How does a protein grip a patch of beta sheet made largely of small and polar side chains? This site, on a Calx-beta domain-containing protein from Nostoc sp. 'Peltigera malacea cyanobiont' DB3992, mixes serines, threonines and asparagines with a few acids and exposed hydrophobic groups. A binder must pay for the water it displaces, and here the binder is a nanobody.

Target: MTDSLGVATITNDDAPPTISIADVLVKEGTTGMTTNANFVVTLSNEFYQRVIVNYSTSDGTAKESDSDYNFGLGTIIFDYGETSKVISIGVRGDNKVEPNETFFVNIYGAANATFNNNQGVGTIKNDD

Starting nanobody: EVQLVESGGGLVQAGGSLRLSCVASGITDSRYLIAWYRQPPGNERDWVATIARDRTLYADSVKGRFTVSRDNAKNTLYLQMNSLEPEDTATYYCWDISNHIWGQGTLVTVSS

Modelled complex:
């Protein structure tokens, strides 16, 4: 039980962690203003090797071409001891009253981890 | 309907080069998000590279040796593979991130 307590290297956990991404609900900001949709990405456990995962946004009913949200593409790196990171996607307000819309953040291409889920849903609430 | 067809695989000697193509048909948006993956014999599919808009990402194992590019007029993505090693032997797939669509793959064998 306590065999790895206080040791900087954790040698008793050879299985890679799993990665999860949470859904986000964000209010549309004032027309012309950007509000952040903050997607939390978590590991099931810390790992002594660096965990690396890519992300990209994609359209749902919200469209990048309509400027409903900003295109996102990048890589998240979890160093030793880190289990939580945030992907921030800008969401733009407009002057229209529209139904709630969705877009996605896809996570893929993981190193040293497997996926619990691979898509976070961003819901944009139509507020003034 | 979106379909992805890979081509250009074959047998090549270590140190050699090969260029793969991924033709996307049925496209209505020229800004496809495409990743290249590879599946070595007896292993899982591993991410290789991503091209999206004007940005590219590469797995560490291929950086400096592989280059992705896109010809929007032909709806074709390319994977230029240089300085090939036997460990690069795999079936190579392109994957449409947005639509979750895989191609059927093209086999690359790198002989020592």
């Amino acid at each position: 039980m306590t065999d790895s307590l206080g040791v900087a290297t954790i040698t008793n956990d050879d299985a890679p962690p799993t990665i999860s991404i949470a859904d986000v609900l964000v209010k549309e900001g004032t027309t012309g203003m950007t509000t952040n949709a903050n997607f939390v990405v978590t590991l099931s456990n810390e790992f002594y090797q660096r965990v690396i995962v890519n992300y990209s946004t994609s359209d749902g009913t919200a469209k990048e071409s309509d400027s409903d949200y900003n295109f996102g593409l990048g890589t998240i790196i979890f160093d030793y001891g880190e289990t939580s990171k945030v992907i921030s996607i800008g969401v733009r307000g407009d002057n229209k009253v529209e139904p709630n819309e969705t877009f996605f953040v896809n996570i893929y291409g993981a190193a040293n981890a497997t996926f619990n889920n691979n898509q976070g849903v961003g819901t944009i609430k139509n507020d003034d | 309907e979106v379909q992805l067809v890979e081509s250009g695989g074959g047998l090549v000697q270590a140190g050699g080069s090969l260029r793969l193509s991924c033709v996307a048909s049925g496209i209505t948006d020229s800004r496809y998000l495409i990743a290249w993956y590879r599946q070595p014999p007896g292993n899982e599919r591993d991410w290789v590279a991503t091209i999206a808009r004007d940005r590219t990402l590469y797995a560490d194992s291929v950086k400096g040796r592989f280059t992705v590019s896109r010809d929007n007029a032909k709806n074709t993505l390319y994977l230029q593979m240089n300085s090939l090693e036997p460990e690069d032997t795999a079936t190579y797939y392109c994957w449409d991130i947005s639509n979750h669509i895989w191609g059927q793959g093209t086999l690359v064998t790198v002989s020592s």

Numbering runs sequentially along each chain, without an antibody scheme. All structures and binding outcomes here come from scored predictions, with nothing measured.

Initially, the nanobody's W47, T50, W95 and I97 surround target Y108, while its R31 and R53 form salt bridges with target E64. Each step swaps nanobody residues in the parent, the best design so far.

The first swap is L57P, at a CDR2 leucine resting on target N54 and L73. Predicted binding is far weaker, and no reliable pose emerges. Proline may distort the backbone here.

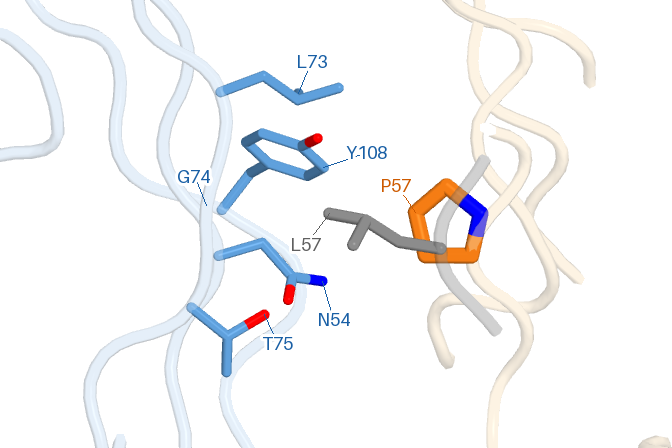
L57P near target N54 and L73, with the old side chain gray, the new one orange and target residues blue. Here and below, any dashes link polar atoms that lie close in one sampled model; only those that persist from model to model count as bonds in the text.

T50S+R53L+R55S+S98L changes CDR2 residues that touch target Y108, E64, F71 and L73, plus a CDR3 serine grazing target S58. It ranks far worse. Without a dependable pose, no single swap can be blamed.

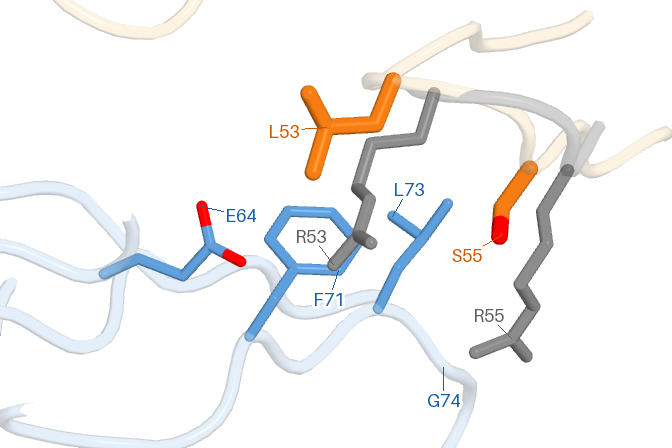
R53L and R55S near target E64, F71 and L73.

T50I replaces a threonine that both packs against target Y108 and hydrogen-bonds to it. Predicted binding is sharply reduced, and the pose becomes uncertain. Isoleucine lacks the hydroxyl and is larger, and either difference could matter.

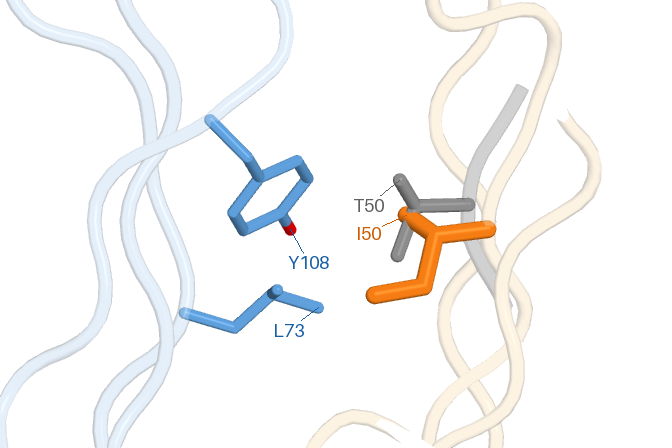
T50I beside target L73 and Y108.

L57F puts a ring where leucine meets target N54 and L73. The design underperforms badly in silico. No convincing complex forms, perhaps because the ring does not fit among these neighbors.

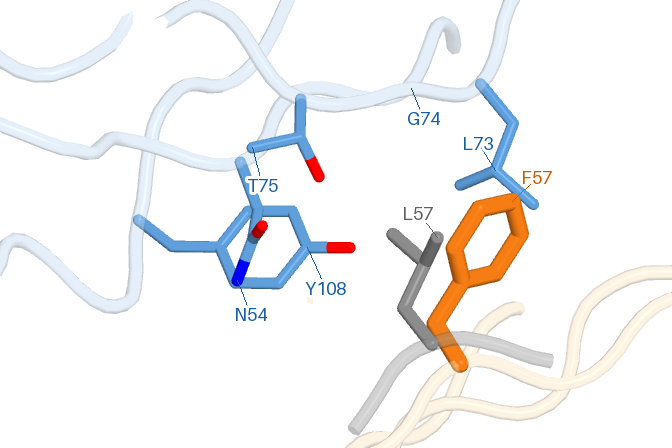
L57F near target N54, L73 and Y108.

L33V+T50A+L57F+I97W alters the contacts with target F71 (from L33), Y108 (T50), N54 and L73 (L57), and N106 and Y108 (I97). Predicted binding is about unchanged, so the parent stays. F57 now packs on target N54, L73 and Y108, possibly using room freed by A50. W97 reaches target N118 and Q119, but V33 leaves F71, so gains and losses may cancel.

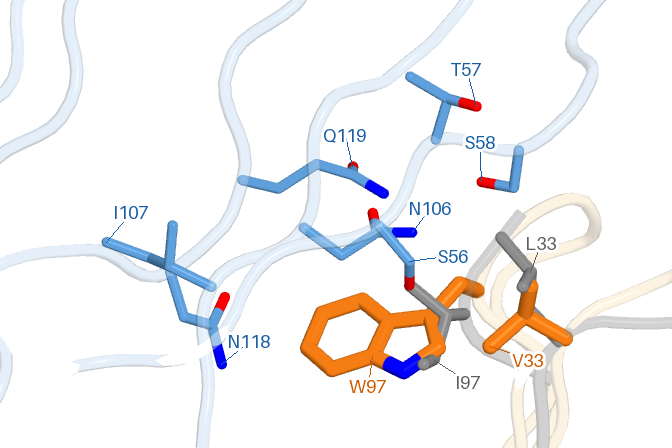
I97W and L33V near target S56, N106 and Q119, with the old binder laid onto the new pose.

In A52N+I97S, the outgoing alanine touches target L73, and the isoleucine lies on target N106 and Y108. The result ranks worse. N52 keeps the L73 contact, while S97 only brushes target S56 and N106. Lost nonpolar cover over Y108 is a plausible cause.

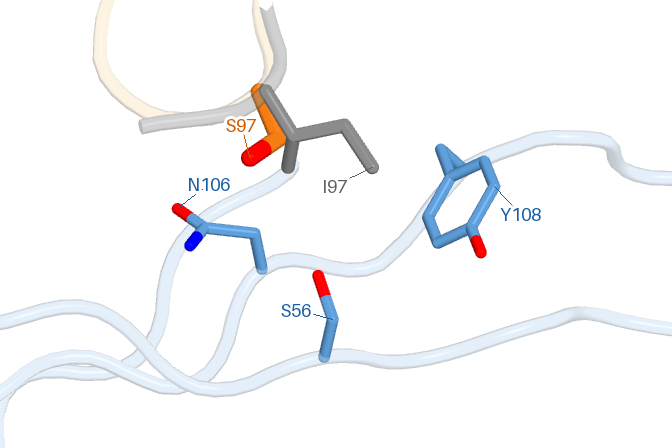
I97S near target S56, N106 and Y108.

L33W+L57Y enlarges the CDR1 leucine on target F71 and the CDR2 leucine on target N54 and L73. By the score, it is far inferior. The pose is unresolved, and adding bulk without making room may be why.

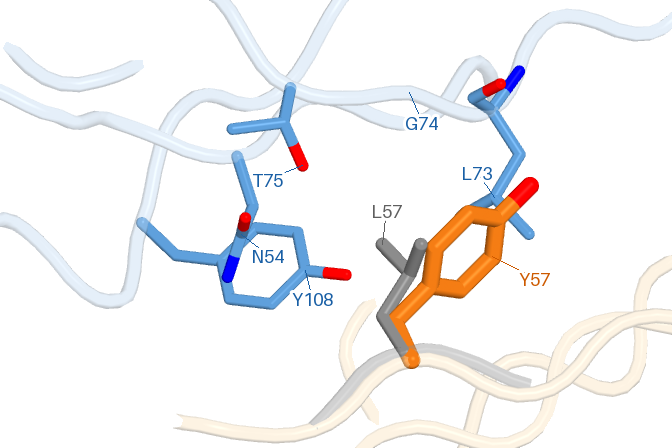
L57Y near target N54 and L73, with the variant laid onto the parent's pose.

A35N+R53L+R55L+W95E replaces an alanine skimming target Y108, the arginines on target E64, F71 and L73, and a tryptophan against Y108. Predicted binding is much weaker, with no trustworthy pose. Burying an acid in place of a ring could be costly, though that swap is not isolated.

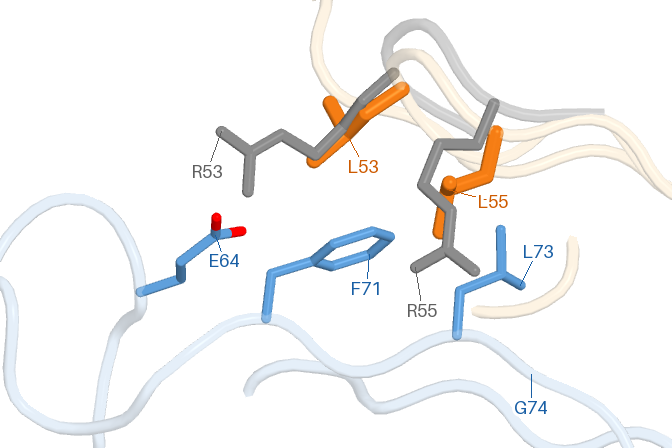
R55L and R53L near target E64, F71 and L73, with the variant laid onto the parent's pose.

T50N+R55A+I97L+S98R changes residues touching target Y108, L73, N106 and, faintly, S58. It ranks far below the parent. No pose is firm enough to explain why.

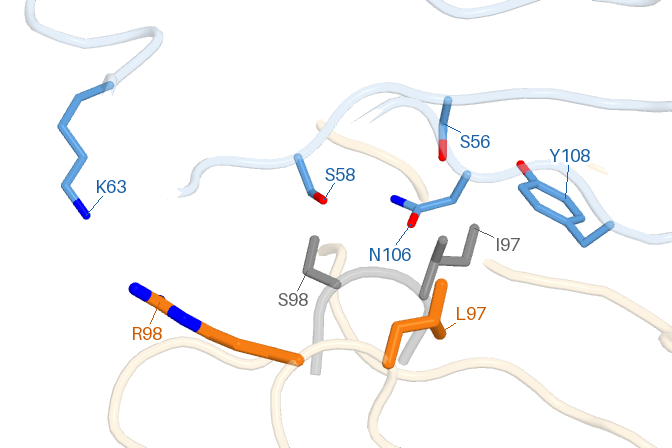
I97L and S98R near target S58, N106 and Y108.

D29I+S98K replaces a CDR1 aspartate with no steady contact and the serine grazing target S58. Predicted binding barely moves, and the parent is kept. I29 finds no partner either. K98 packs on target S58 and F104 and hydrogen-bonds to the backbone of D59, so extra contacts do not guarantee a better rank.

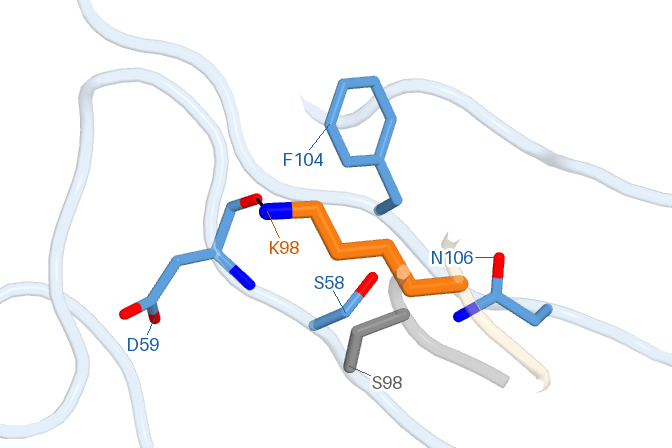
S98K near target S58, D59 and F104.

T50L+A52I enlarges two small CDR2 residues that sit against target Y108 and L73, respectively. The pair underperforms heavily in silico and yields no credible pose. Crowding is a reasonable guess.

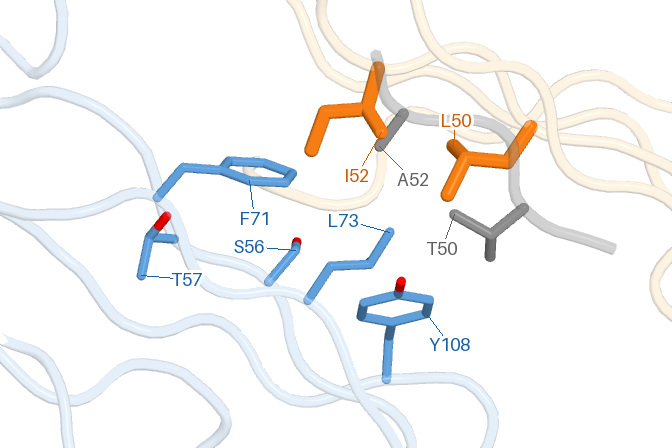
A52I and T50L near target F71, L73 and Y108.

T50S+R53K+R55K+L57A trims the CDR2 side chains facing target Y108, E64, F71, L73 and N54. Predicted binding is greatly reduced, and the placement is uncertain. Keeping the positive charges is evidently not enough.

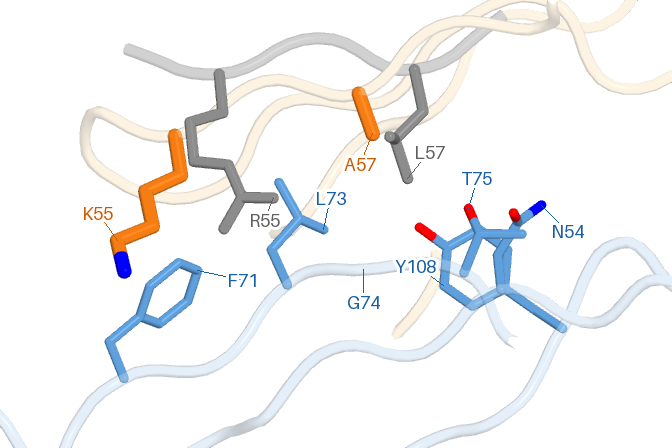
L57A and R55K near target N54, F71 and L73.

R53G removes the CDR2 side chain that pairs with target E64 and leans on F71. Predicted binding is stronger, and this becomes the parent. G53 has no steady contact, but nanobody R31 now packs on both target residues, and A52 shifts from target L73 to F71. The arginines may have been competing, or glycine may let the loop settle.

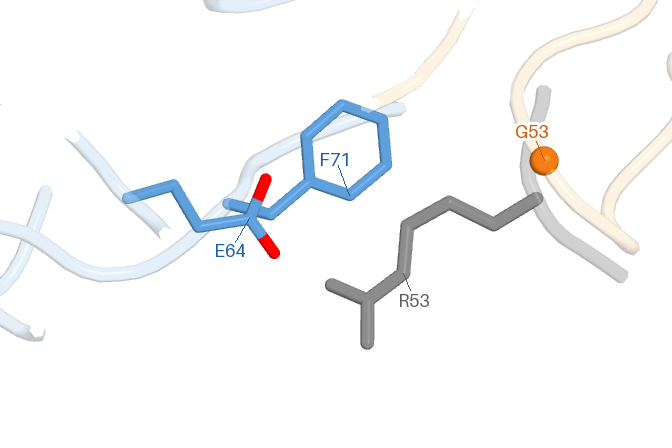
R53G near target E64 and F71.

S98K+H100K changes two CDR3 residues with only glancing contacts, S98 to target S58 and both to N106 and Q119. The design ranks better and is carried forward. K98 again reaches target S58 and the D59 backbone, while K100 hydrogen-bonds to target N106. Long, flexible donors seem to suit this polar edge, though the credit cannot be divided.

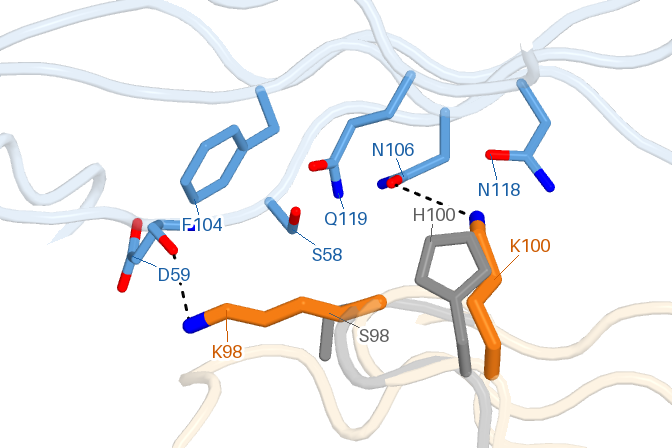
S98K and H100K near target S58, D59 and N106.

R31K+L33P+A52K+I97V involves three residues on target F71, with R31 also bridging to E64 and L33 touching S58, plus the isoleucine on target N106 and Y108. Predicted binding is improved, giving a new parent.

K31 and K52 both form salt bridges with target E64, and K52 also packs on F71 and hydrogen-bonds to the T57 backbone. P33 lies on target S56 and S58, V97 keeps the isoleucine's contacts, and R55 moves from target L73 to F71. Lysine's hydrocarbon stem and charged tip plausibly suit a ring beside an acid, but the gain belongs to the whole set.

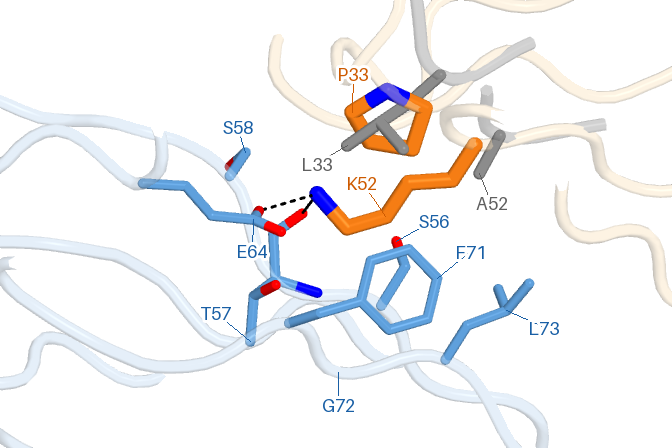
A52K and L33P near target S56, T57, E64 and F71.

T50V exchanges hydroxyl for methyl in a residue that now packs on target L73 and Y108 and hydrogen-bonds to Y108. Predicted binding is essentially unchanged, and threonine stays. V50 retains only the Y108 packing. Since alanine was also tolerated in one combination, size seems to matter more here than the hydrogen bond.

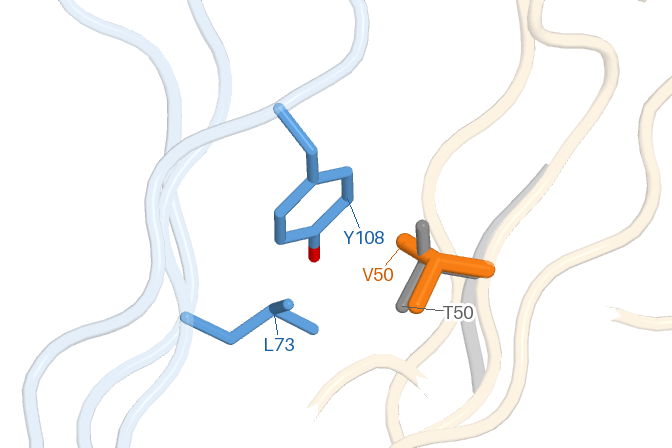
T50V beside target L73 and Y108.

T56D+V97K puts charges at a CDR2 threonine skimming target L73 and at the valine on target N106 and Y108. It is markedly inferior by the score, with no reliable pose. Either charge might be poorly solvated beside these hydrophobic groups.

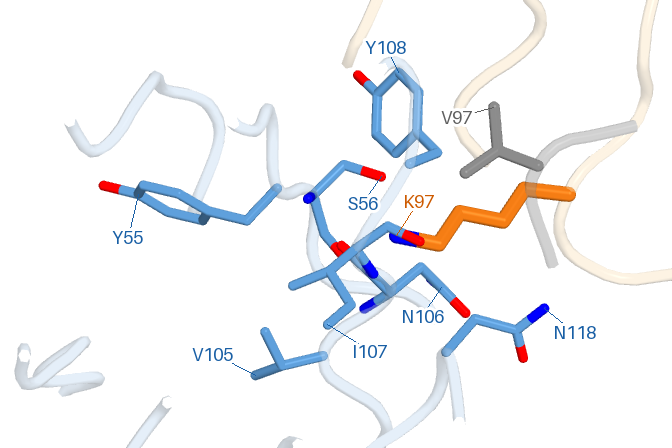
V97K near target N106 and Y108, with the variant laid onto the parent's pose.

K31N+P33N+T56L+V97T replaces the residues on target E64, on S56 and S58, near L73, and on N106 and Y108. Predicted binding is far weaker. Losing a charge and some nonpolar surface could both contribute, but the uncertain pose leaves this open.

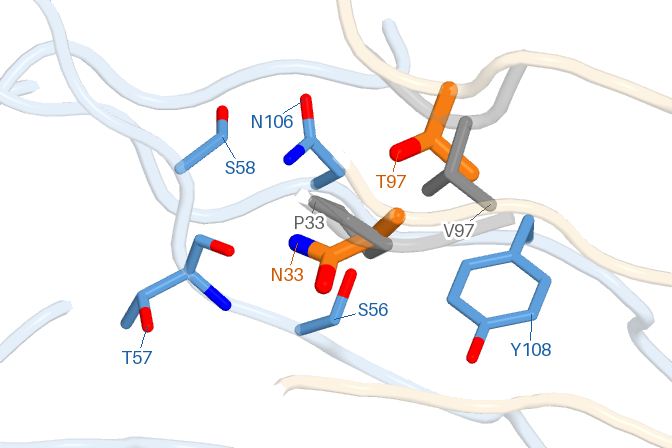
V97T and P33N near target S56, S58 and Y108, with the variant laid onto the parent's pose.

The best design carries R31K+L33P+A52K+R53G+I97V+S98K+H100K. It ranks far better than the start, and its interface is predicted with confidence.

Final nanobody: EVQLVESGGGLVQAGGSLRLSCVASGITDSKYPIAWYRQPPGNERDWVATIKGDRTLYADSVKGRFTVSRDNAKNTLYLQMNSLEPEDTATYYCWDVKNKIWGQGTLVTVSS

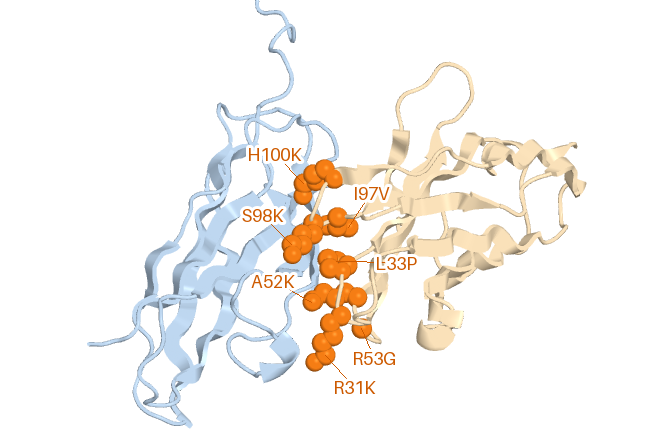
The final complex, with the target pale blue, the binder pale orange and changed side chains as orange spheres.

The predictions favor a snug, mostly nonpolar cradle for target Y108: nanobody W47 and W95, a small residue such as threonine or valine at 50, and a hydrophobic one at 97. Beside it, nanobody L57 covers target L73, and Y37 hydrogen-bonds to the target's G109 backbone.

Around that core, they favor lysines at nanobody positions 31 and 52 for target E64, with P33 and G53 nearby, and at 98 and 100 for the polar surface around target S58, D59 and N106. All the lysines arrived in combinations, so their individual worth is uncertain.

The models argue against enlarging position 50, proline at 57, and a ring at 57 with its neighbors unchanged. Every design with a polar residue at 95 or 97 also ranks worse, though always alongside other swaps.